A nanobody against a bacterial ABM domain

The nanobody in this design covers a mostly helical patch on an ABM domain-containing protein from Bacteroidota. One helix and the loop after it present a mixture of charged and nonpolar side chains, and a second helix borders the patch. All structures and effects described here are computed, and none has been confirmed by experiment.

Target sequence: MFVRLTFLTIQSKDAEKMKRIYIDKITPVVKAQKGNVGIRLLEPVKGENPEYVSLTEWQTAADAEAYEASGTYRQLVDSLKDMYTAKPVLKTYNVVESKVAITP

Starting nanobody sequence: QVQLVETGGGLVQPGGSLKLSCAASGSSISDYYLGWYRQAPGKQRELVATMRSADNTNSEDSVKGRFTISRDNAKNTVYLQMNSLKPEDTAVYYCNAWTFGWGLLDYWGQGTQVTVSS

This is the structural model for those sequences.
């Protein structure tokens, strides 16, 4: 499992609008990409940190690379550009699998 | 500009079926992501089903296996086949077309009422 985290710092006045666009428009686009396993938006806990996190899960690193190479990721990030207070930051991860859990 | 017009809503008994149609004009639907959304009274609008192509569809878990999104490019029309309808499916159903590029281009129909009641 390969994970992409996009860190977003959103103007307070735009937070509710950004969340609505993410749920209604961004989520279905990303779920339609080959190899996408999941997508979720992480909202900062009040008084902790200022960043939202877009978390996407992919079956393989190649699937995530194709998503970025298609230009789809850039289009989605750029669609929110007027709402950012800082440039978004992308970080990528491999999942360290647990030996305790047995999934169905 | 894309204009979307939904038809096919109505009153149906639980367990019944309806097929919603969304006729598009102004531009080809092949250029857009397509979707159906619904809003029940007093609730937030929720996603029902979306598609980019015949092989690239997605639907909300509560309607999987019951609702199918499809399209006819020759008629510039998108459909929602709704089977095994439940009272919880009662809502206004909206057709939606959107694309990303120079910002979000996002077009909605006026909605069609679906009522599932005995």
């Amino acid at each position: 499992m390969f994970v992409r985290l996009t860190f977003l710092t959103i103007q307070s006045k735009d937070a509710e609008k950004m969340k609505r666009i993410y749920i209604d428009k961004i989520t279905p686009v990303v779920k339609a990409q080959k190899g996408n396993v999941g997508i979720r938006l992480l909202e900062p806990v009040k008084g902790e940190n200022p960043e939202y996190v877009s978390l996407t899960e992919w079956q393989t690193a190649a699937d995530a690379e194709a998503y970025e190479a298609s230009g789809t990721y850039r289009q989605l990030v750029d669609s929110l550009k007027d709402m950012y207070t800082a440039k978004p930051v992308l970080k990528t991860y491999n999942v360290v699998e647990s030996k305790v859990a047995i999934t169905p | 500009q894309v204009q979307l017009v939904e038809t096919g809503g109505g009153l149906v008994q639980p367990g019944g079926s309806l097929k919603l149609s969304c006729a598009a004009s102004g531009s080809s639907i092949s250029d857009y992501y397509l979707g159906w959304y619904r809003q029940a009274p007093g609730k937030q609008r929720e996603l029902v089903a979306t598609m980019r192509s015949a092989d690239n569809t997605n639907s909300e878990d509560s309607v999987k296996g019951r609702f199918t999104i499809s399209r006819d490019n020759a008629k510039n029309t998108v459909y929602l086949q709704m089977n095994s309808l439940k009272p919880e499916d009662t809502a206004v159903y909206y057709c939606n077309a959107w694309t990303f590029g120079w910002g979000l281009l996002d077009y909605w129909g006026q909605g069609t009422q679906v009522t599932v009641s005995s």

Residues are numbered sequentially along each chain, without an antibody numbering scheme. At the start, the binder's CDR3 loop gathers around target Lys25 and reaches across to the second helix, while CDR1 and CDR2 meet the stretch from target Pro28 to Ala32. In the binder's framework, Tyr37 and Arg45 contact target Asp24. Each mutant is made from the best design so far and compared with it.

The first mutant combines Y33L and F100Y. Binder Tyr33, in CDR1, rests on target Val29, and Phe100, in CDR3, lies between the helices against target Lys25, Ile26, Val29, Gln75, Leu76 and Ser79. Predicted affinity falls, and both swaps are dropped. The mutant has no reliable pose, so its contacts cannot be read. Leucine may be too short to replace the tyrosine, or the hydroxyl added at position 100 may be hard to bury among nonpolar groups.

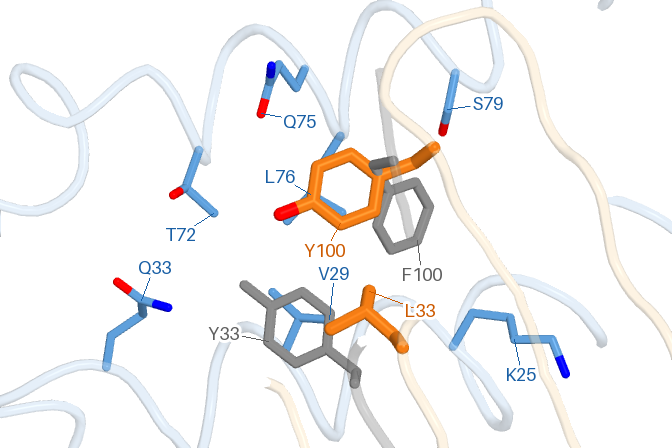
F100Y and Y33L near target Lys25, Val29 and Leu76, with old side chains in gray, new ones in orange and target residues in blue. In every panel, a dashed line is a polar contact in that particular model; the description keeps to bonds found in a majority of the models.

G101A and D106K both alter CDR3, where Gly101 grazes target Gln75 and Asp106 forms a salt bridge with target Lys25. The pair is expected to reduce affinity and is set aside. No dependable complex emerges. The charge reversal is the natural suspect, since it puts one lysine opposite another, although the alanine could also restrict the loop.

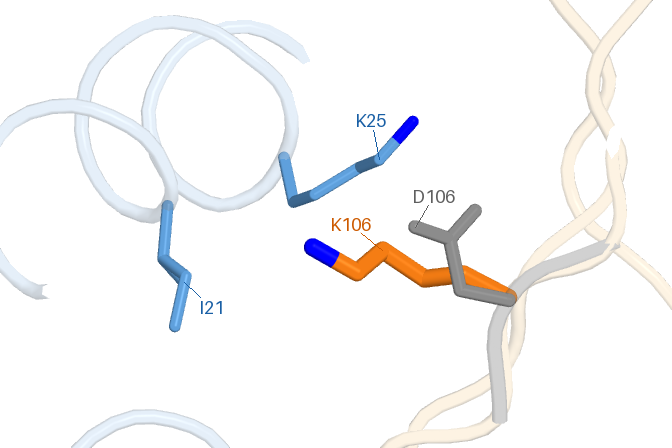
D106K beside target Ile21 and Lys25, with the mutant laid onto the earlier design's pose.

W98L is a single swap of the CDR3 tryptophan that lies against target Lys25 and Pro28. Predicted affinity is lower, so Trp98 stays. The binder's placement becomes uncertain. Leucine offers much less surface than tryptophan, and with the surrounding residues as they stand, nothing may make up the difference.

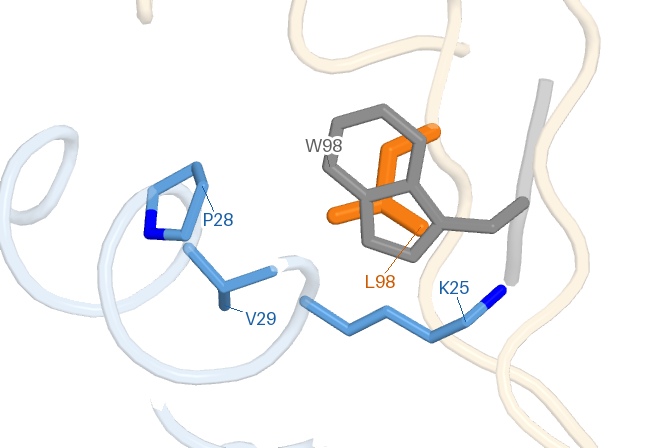
W98L with target Lys25, Pro28 and Val29.

The next mutant carries T50L and N96W. Binder Thr50, in CDR2, touches target Pro28, while Asn96, in CDR3, hydrogen bonds to target Lys25. Predicted binding is reduced, and neither swap is kept. There is no trustworthy pose to inspect, but both replacements are bulkier and less polar than the originals. Crowding and the loss of a partner for the lysine are both plausible costs.

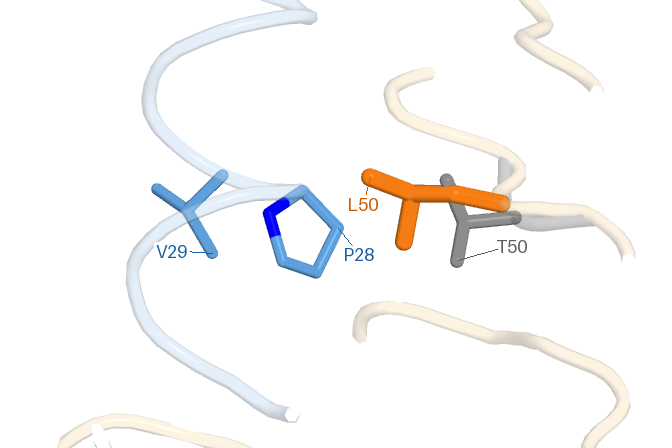
T50L near target Pro28 and Val29, shown on the earlier design's pose.

N58H is then paired with W98F. Asn58, in CDR2, only brushes target Lys31, and Trp98 still covers target Lys25 and Pro28. Predicted affinity rises, making this the best design so far. His58 lies against target Pro28, Lys31 and Ala32, while Phe98 keeps Lys25 and exchanges Pro28 for Val29. Elsewhere, binder Arg45 loses its salt bridge to target Asp24, and Phe100 loses touch with target Ile26. The histidine may take over the proline surface that the tryptophan vacates, though the contributions of the two swaps cannot be separated.

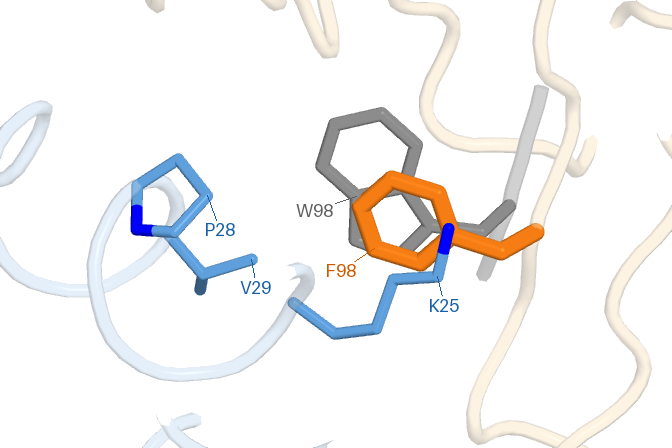
W98F beside target Lys25, Pro28 and Val29.

N56K, G101S and L104M are made together. Binder Asn56, in CDR2, is in light contact with target Ala32 and Gln33, Gly101 skims target Gln75, and Leu104, in CDR3, leans on target Ile21. The combination is predicted to diminish binding and is discarded. Its pose is unresolved, leaving the cause open. One possibility is that a positive charge at position 56 is unwelcome near target Lys31 and Lys34.

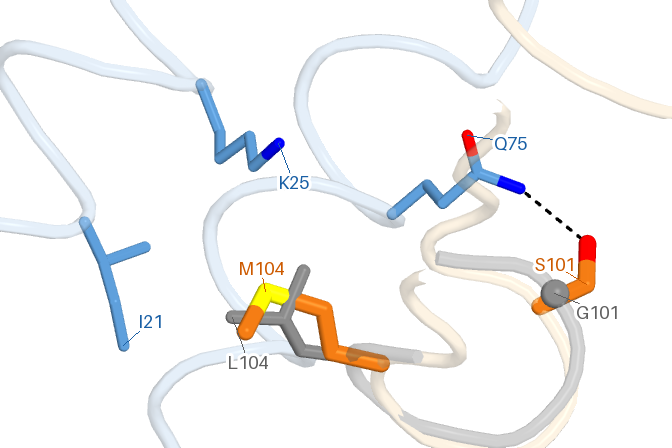
L104M and G101S with target Ile21, Lys25 and Gln75.

T57Y replaces a CDR2 threonine that makes only glancing contact with target Ala32. This swap is expected to enhance affinity, and it is carried forward. Tyr57 touches the alanine just as lightly, so the contacts do not explain the gain. An effect on the shape of CDR2 is conceivable.

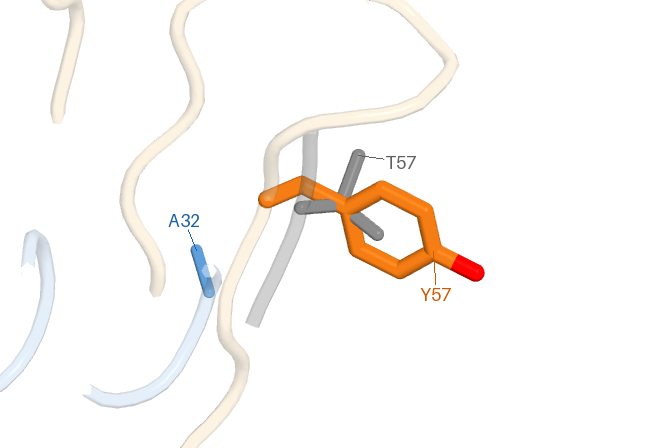
T57Y next to target Ala32.

Another mutant combines Y57Q, H58Q and D106N. Tyr57 sits at the edge of target Ala32, His58 rests on target Pro28 and Lys31, and Asp106 pairs with target Lys25. Predicted affinity drops sharply, and all three original residues stay. The complex cannot be modelled with confidence. The amides can still form hydrogen bonds, but they supply neither the flat faces of the rings nor the charge of the aspartate, and these losses may add up.

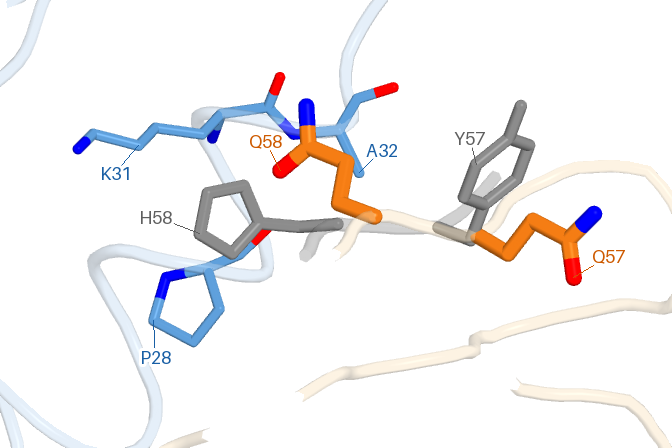
H58Q and Y57Q near target Pro28, Lys31 and Ala32, laid onto the earlier design's pose.

Y33I and F98Y change two binder residues that touch target Val29, with Phe98 also lying along target Lys25. Predicted affinity is lower, and the mutant is not retained. Tyr98 stays against Lys25 and hydrogen bonds to its backbone, and binder Arg52 gains a hydrogen bond to target Thr72. However, Ile33 hardly reaches Val29, and both Tyr98 and Phe100 lose contact with it. The new hydrogen bonds apparently fail to repay the loss of nonpolar cover over the valine.

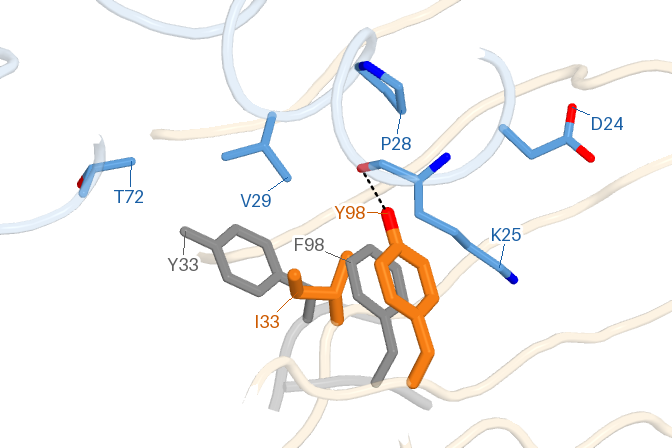
F98Y and Y33I with target Asp24, Lys25, Pro28, Val29 and Thr72.

T50N, F98L and L105E come next. Thr50 touches target Pro28, Phe98 meets target Lys25 and Val29, and Leu105, in CDR3, has no consistent contact with the target. Predicted binding is improved, and all three swaps enter the best design so far. Asn50 hydrogen bonds to the backbone of Pro28, Leu98 keeps the contacts of the phenylalanine, and Glu105 lightly touches Lys25.

The whole pose also shifts. Binder Tyr33 now lies against target Ala32 and hydrogen bonds to target Gln33, and binder Tyr57 forms a backbone-to-backbone hydrogen bond with Ala32. Meanwhile, binder Tyr37 leaves target Asp24 and His58 leaves target Pro28. The closer fit around the end of the helix may account for the gain. Leucine at position 98 lowered predicted affinity in the starting design, so its value seems to depend on its neighbors and on the pose.

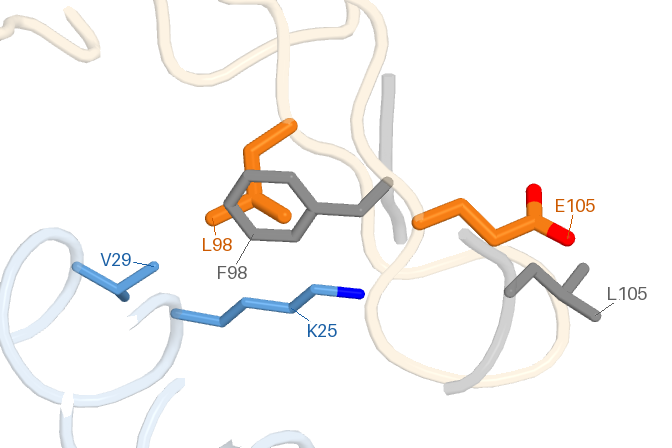
F98L and L105E near target Lys25 and Val29.

N56W and F100W introduce two tryptophans. At this stage Asn56 brushes target Ala32, Gln33 and Lys34, and Phe100 sits against target Gln75 and Leu76. Predicted affinity is much lower, so both swaps are rejected. No convincing pose is found. The large indole ring may fit poorly beside the target's loop, between its helices, or in both places.

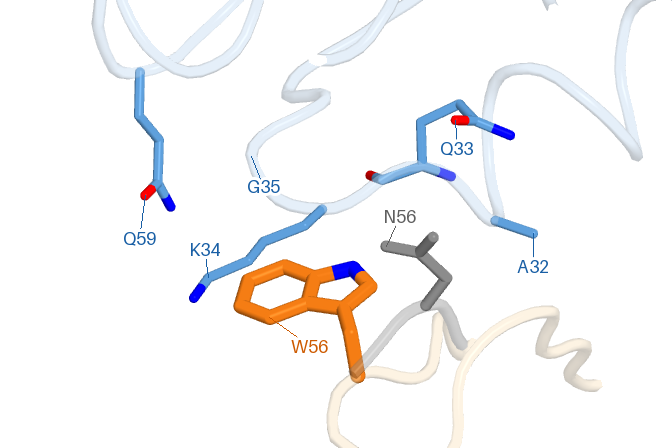
N56W with target Ala32, Gln33, Lys34, Gly35 and Gln59.

F100V and D106L replace the ring that rests on target Gln75 and Leu76 and the aspartate that now only grazes target Lys25. Together they are predicted to diminish binding greatly, and neither is adopted. The binder has no well-defined position. Valine probably cannot reach as far as phenylalanine, and leucine removes a negative charge near the lysine.

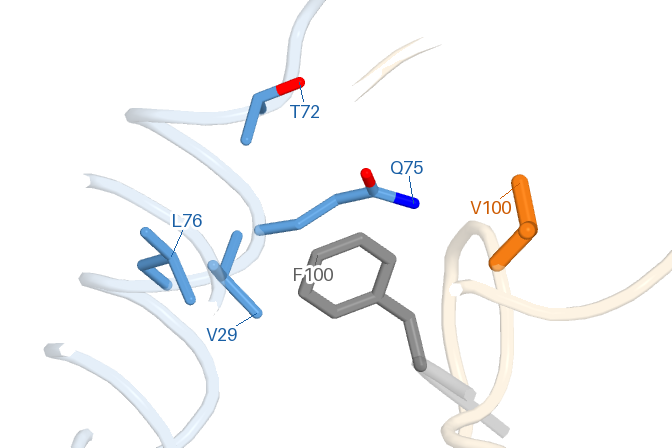
F100V among target Val29, Thr72, Gln75 and Leu76, shown on the earlier design's pose.

G101K and W102G alter adjacent CDR3 residues, neither of which holds a steady contact with the target in the current pose. Predicted affinity is higher, and this mutant becomes the best design so far. The new residues also stay clear of the target, so direct contacts offer no explanation. Moving the glycine along by one position might change how the loop turns.

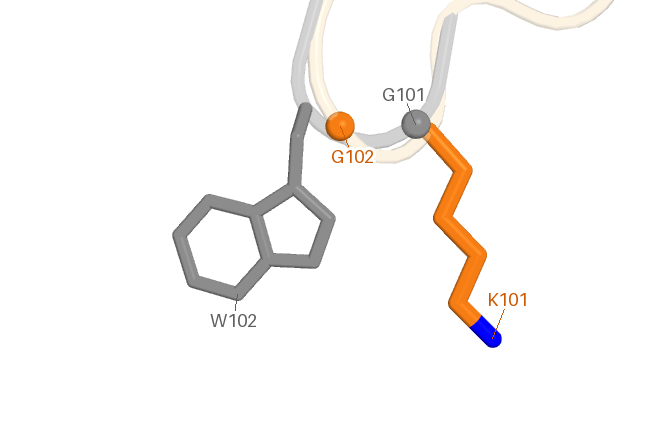
G101K and W102G, with no target residue close enough to be drawn.

Y33S is combined with H58F. Binder Tyr33 covers target Val29 and Ala32 and hydrogen bonds to target Gln33, while His58 lies against target Lys31. Predicted affinity falls steeply, and the swaps are abandoned. The mutant lacks a credible pose. Serine keeps a hydroxyl but loses the ring that both covers the helix and carries that hydroxyl out to the glutamine. The loss of the polar histidine may contribute as well.

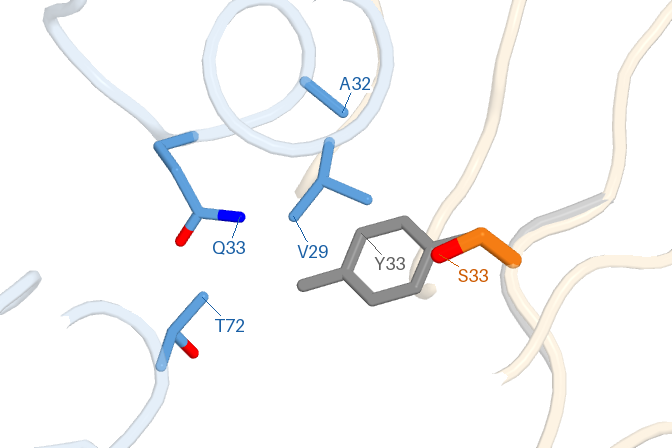
Y33S near target Val29, Ala32, Gln33 and Thr72, laid onto the earlier design's pose.

L34M and R52F change binder Leu34 in CDR1 and Arg52 in CDR2, both without a persistent target contact. The pair is expected to enhance affinity and is kept. Neither new side chain settles on the target, but other contacts rearrange. Binder His58 adds target Ala32, and Phe100 regains target Lys25 and Ile26. Binder Leu104 gives up a backbone hydrogen bond to Lys25 along with its contacts to target Leu76 and Ser79. The benefit is probably indirect, perhaps through a better seating of Phe100.

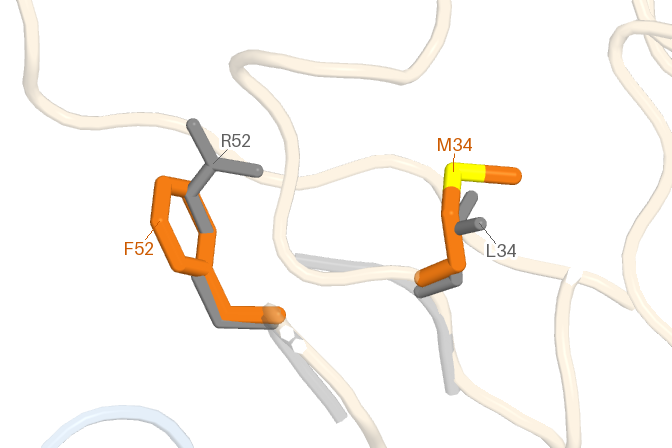
L34M and R52F, with no target residue near enough to show.

N56D and D106F are tested together. Asn56 now hydrogen bonds to the backbone of target Lys34, and Asp106 lies against target Lys25 and forms a salt bridge with it. Predicted binding is strongly reduced, so both residues stay as they were. The pose is too uncertain to read. Phenylalanine cannot form the salt bridge, and aspartate cannot stand in for asparagine if the bond to the backbone requires a donor.

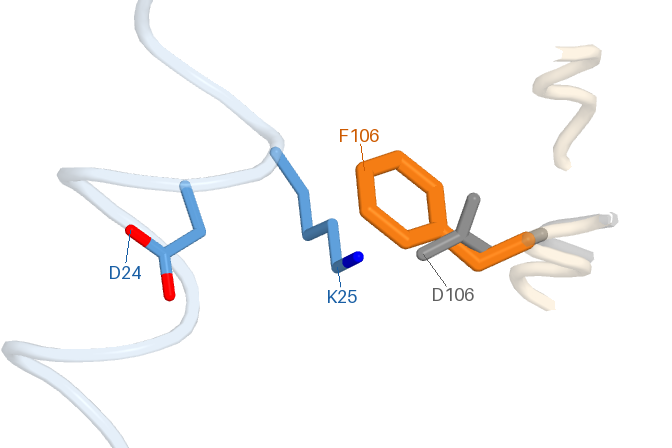
D106F beside target Asp24 and Lys25, shown on the earlier design's pose.

Y57W enlarges the CDR2 residue whose backbone hydrogen bonds to that of target Ala32. Predicted binding is essentially unchanged, and Tyr57 is retained. Trp57 makes the same bond. Because this contact runs through the main chain, either aromatic side chain can probably support it.

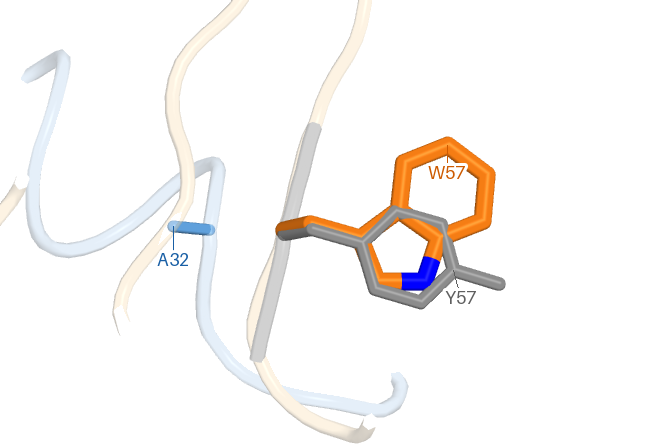
Y57W next to target Ala32.

The best design overall is the one reached with L34M and R52F. It also carries T50N, T57Y, N58H, W98L, G101K, W102G and L105E. Its interface is modelled with confidence, and its predicted affinity is far higher than that of the starting nanobody.

Final nanobody sequence: QVQLVETGGGLVQPGGSLKLSCAASGSSISDYYMGWYRQAPGKQRELVANMFSADNYHSEDSVKGRFTISRDNAKNTVYLQMNSLKPEDTAVYYCNALTFKGGLEDYWGQGTQVTVSS

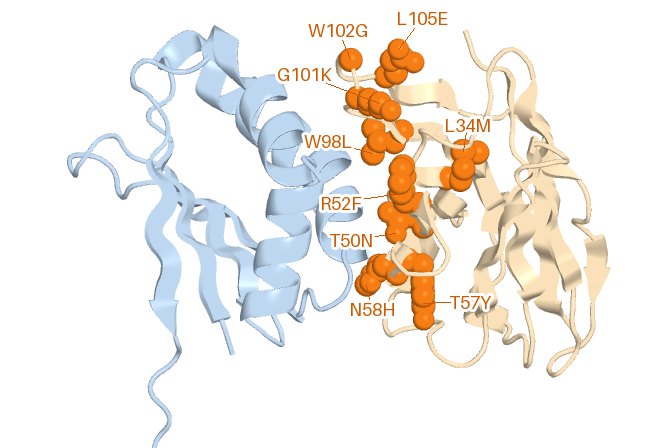
The whole final complex, with the target in pale blue, the binder in pale orange and the side chains that differ from the start as orange spheres.

Against this target, the predictions favor nonpolar cover over Val29 and the carbon chain of Lys25, with a negative charge near the lysine's tip. Binder Phe100 spans the helices, reaching from those two residues and Ile26 to Gln75, Leu76 and Ser79. Position 98 suits a nonpolar side chain whose preferred size depends on its surroundings, here leucine. Binder Leu104 also lies along Lys25, and Asp106 supplies the charge.

Toward the end of the helix, the predictions favor rings alongside precise polar contacts. Binder Tyr33 covers target Val29 and Ala32 and bonds to Gln33, while His58 rests on target Lys31 and Ala32. Binder Asn50 and Asn56 bond to the target backbone at Pro28 and Lys34, and either tyrosine or tryptophan at position 57 bonds through its main chain to Ala32. From the framework, Leu47 touches target Pro28 and Glu60 forms a salt bridge with target Lys31.

The swaps to avoid are those that shrink Tyr33, remove the charge of Asp106, or replace Phe100 or Asn56. Every mutant with such a change has lower predicted affinity, although each also carries other swaps, so no single position is proven essential. Binder residues that do not touch the target remain worth varying, since the predictions improve with paired swaps at positions 34 and 52 and at positions 101 and 102.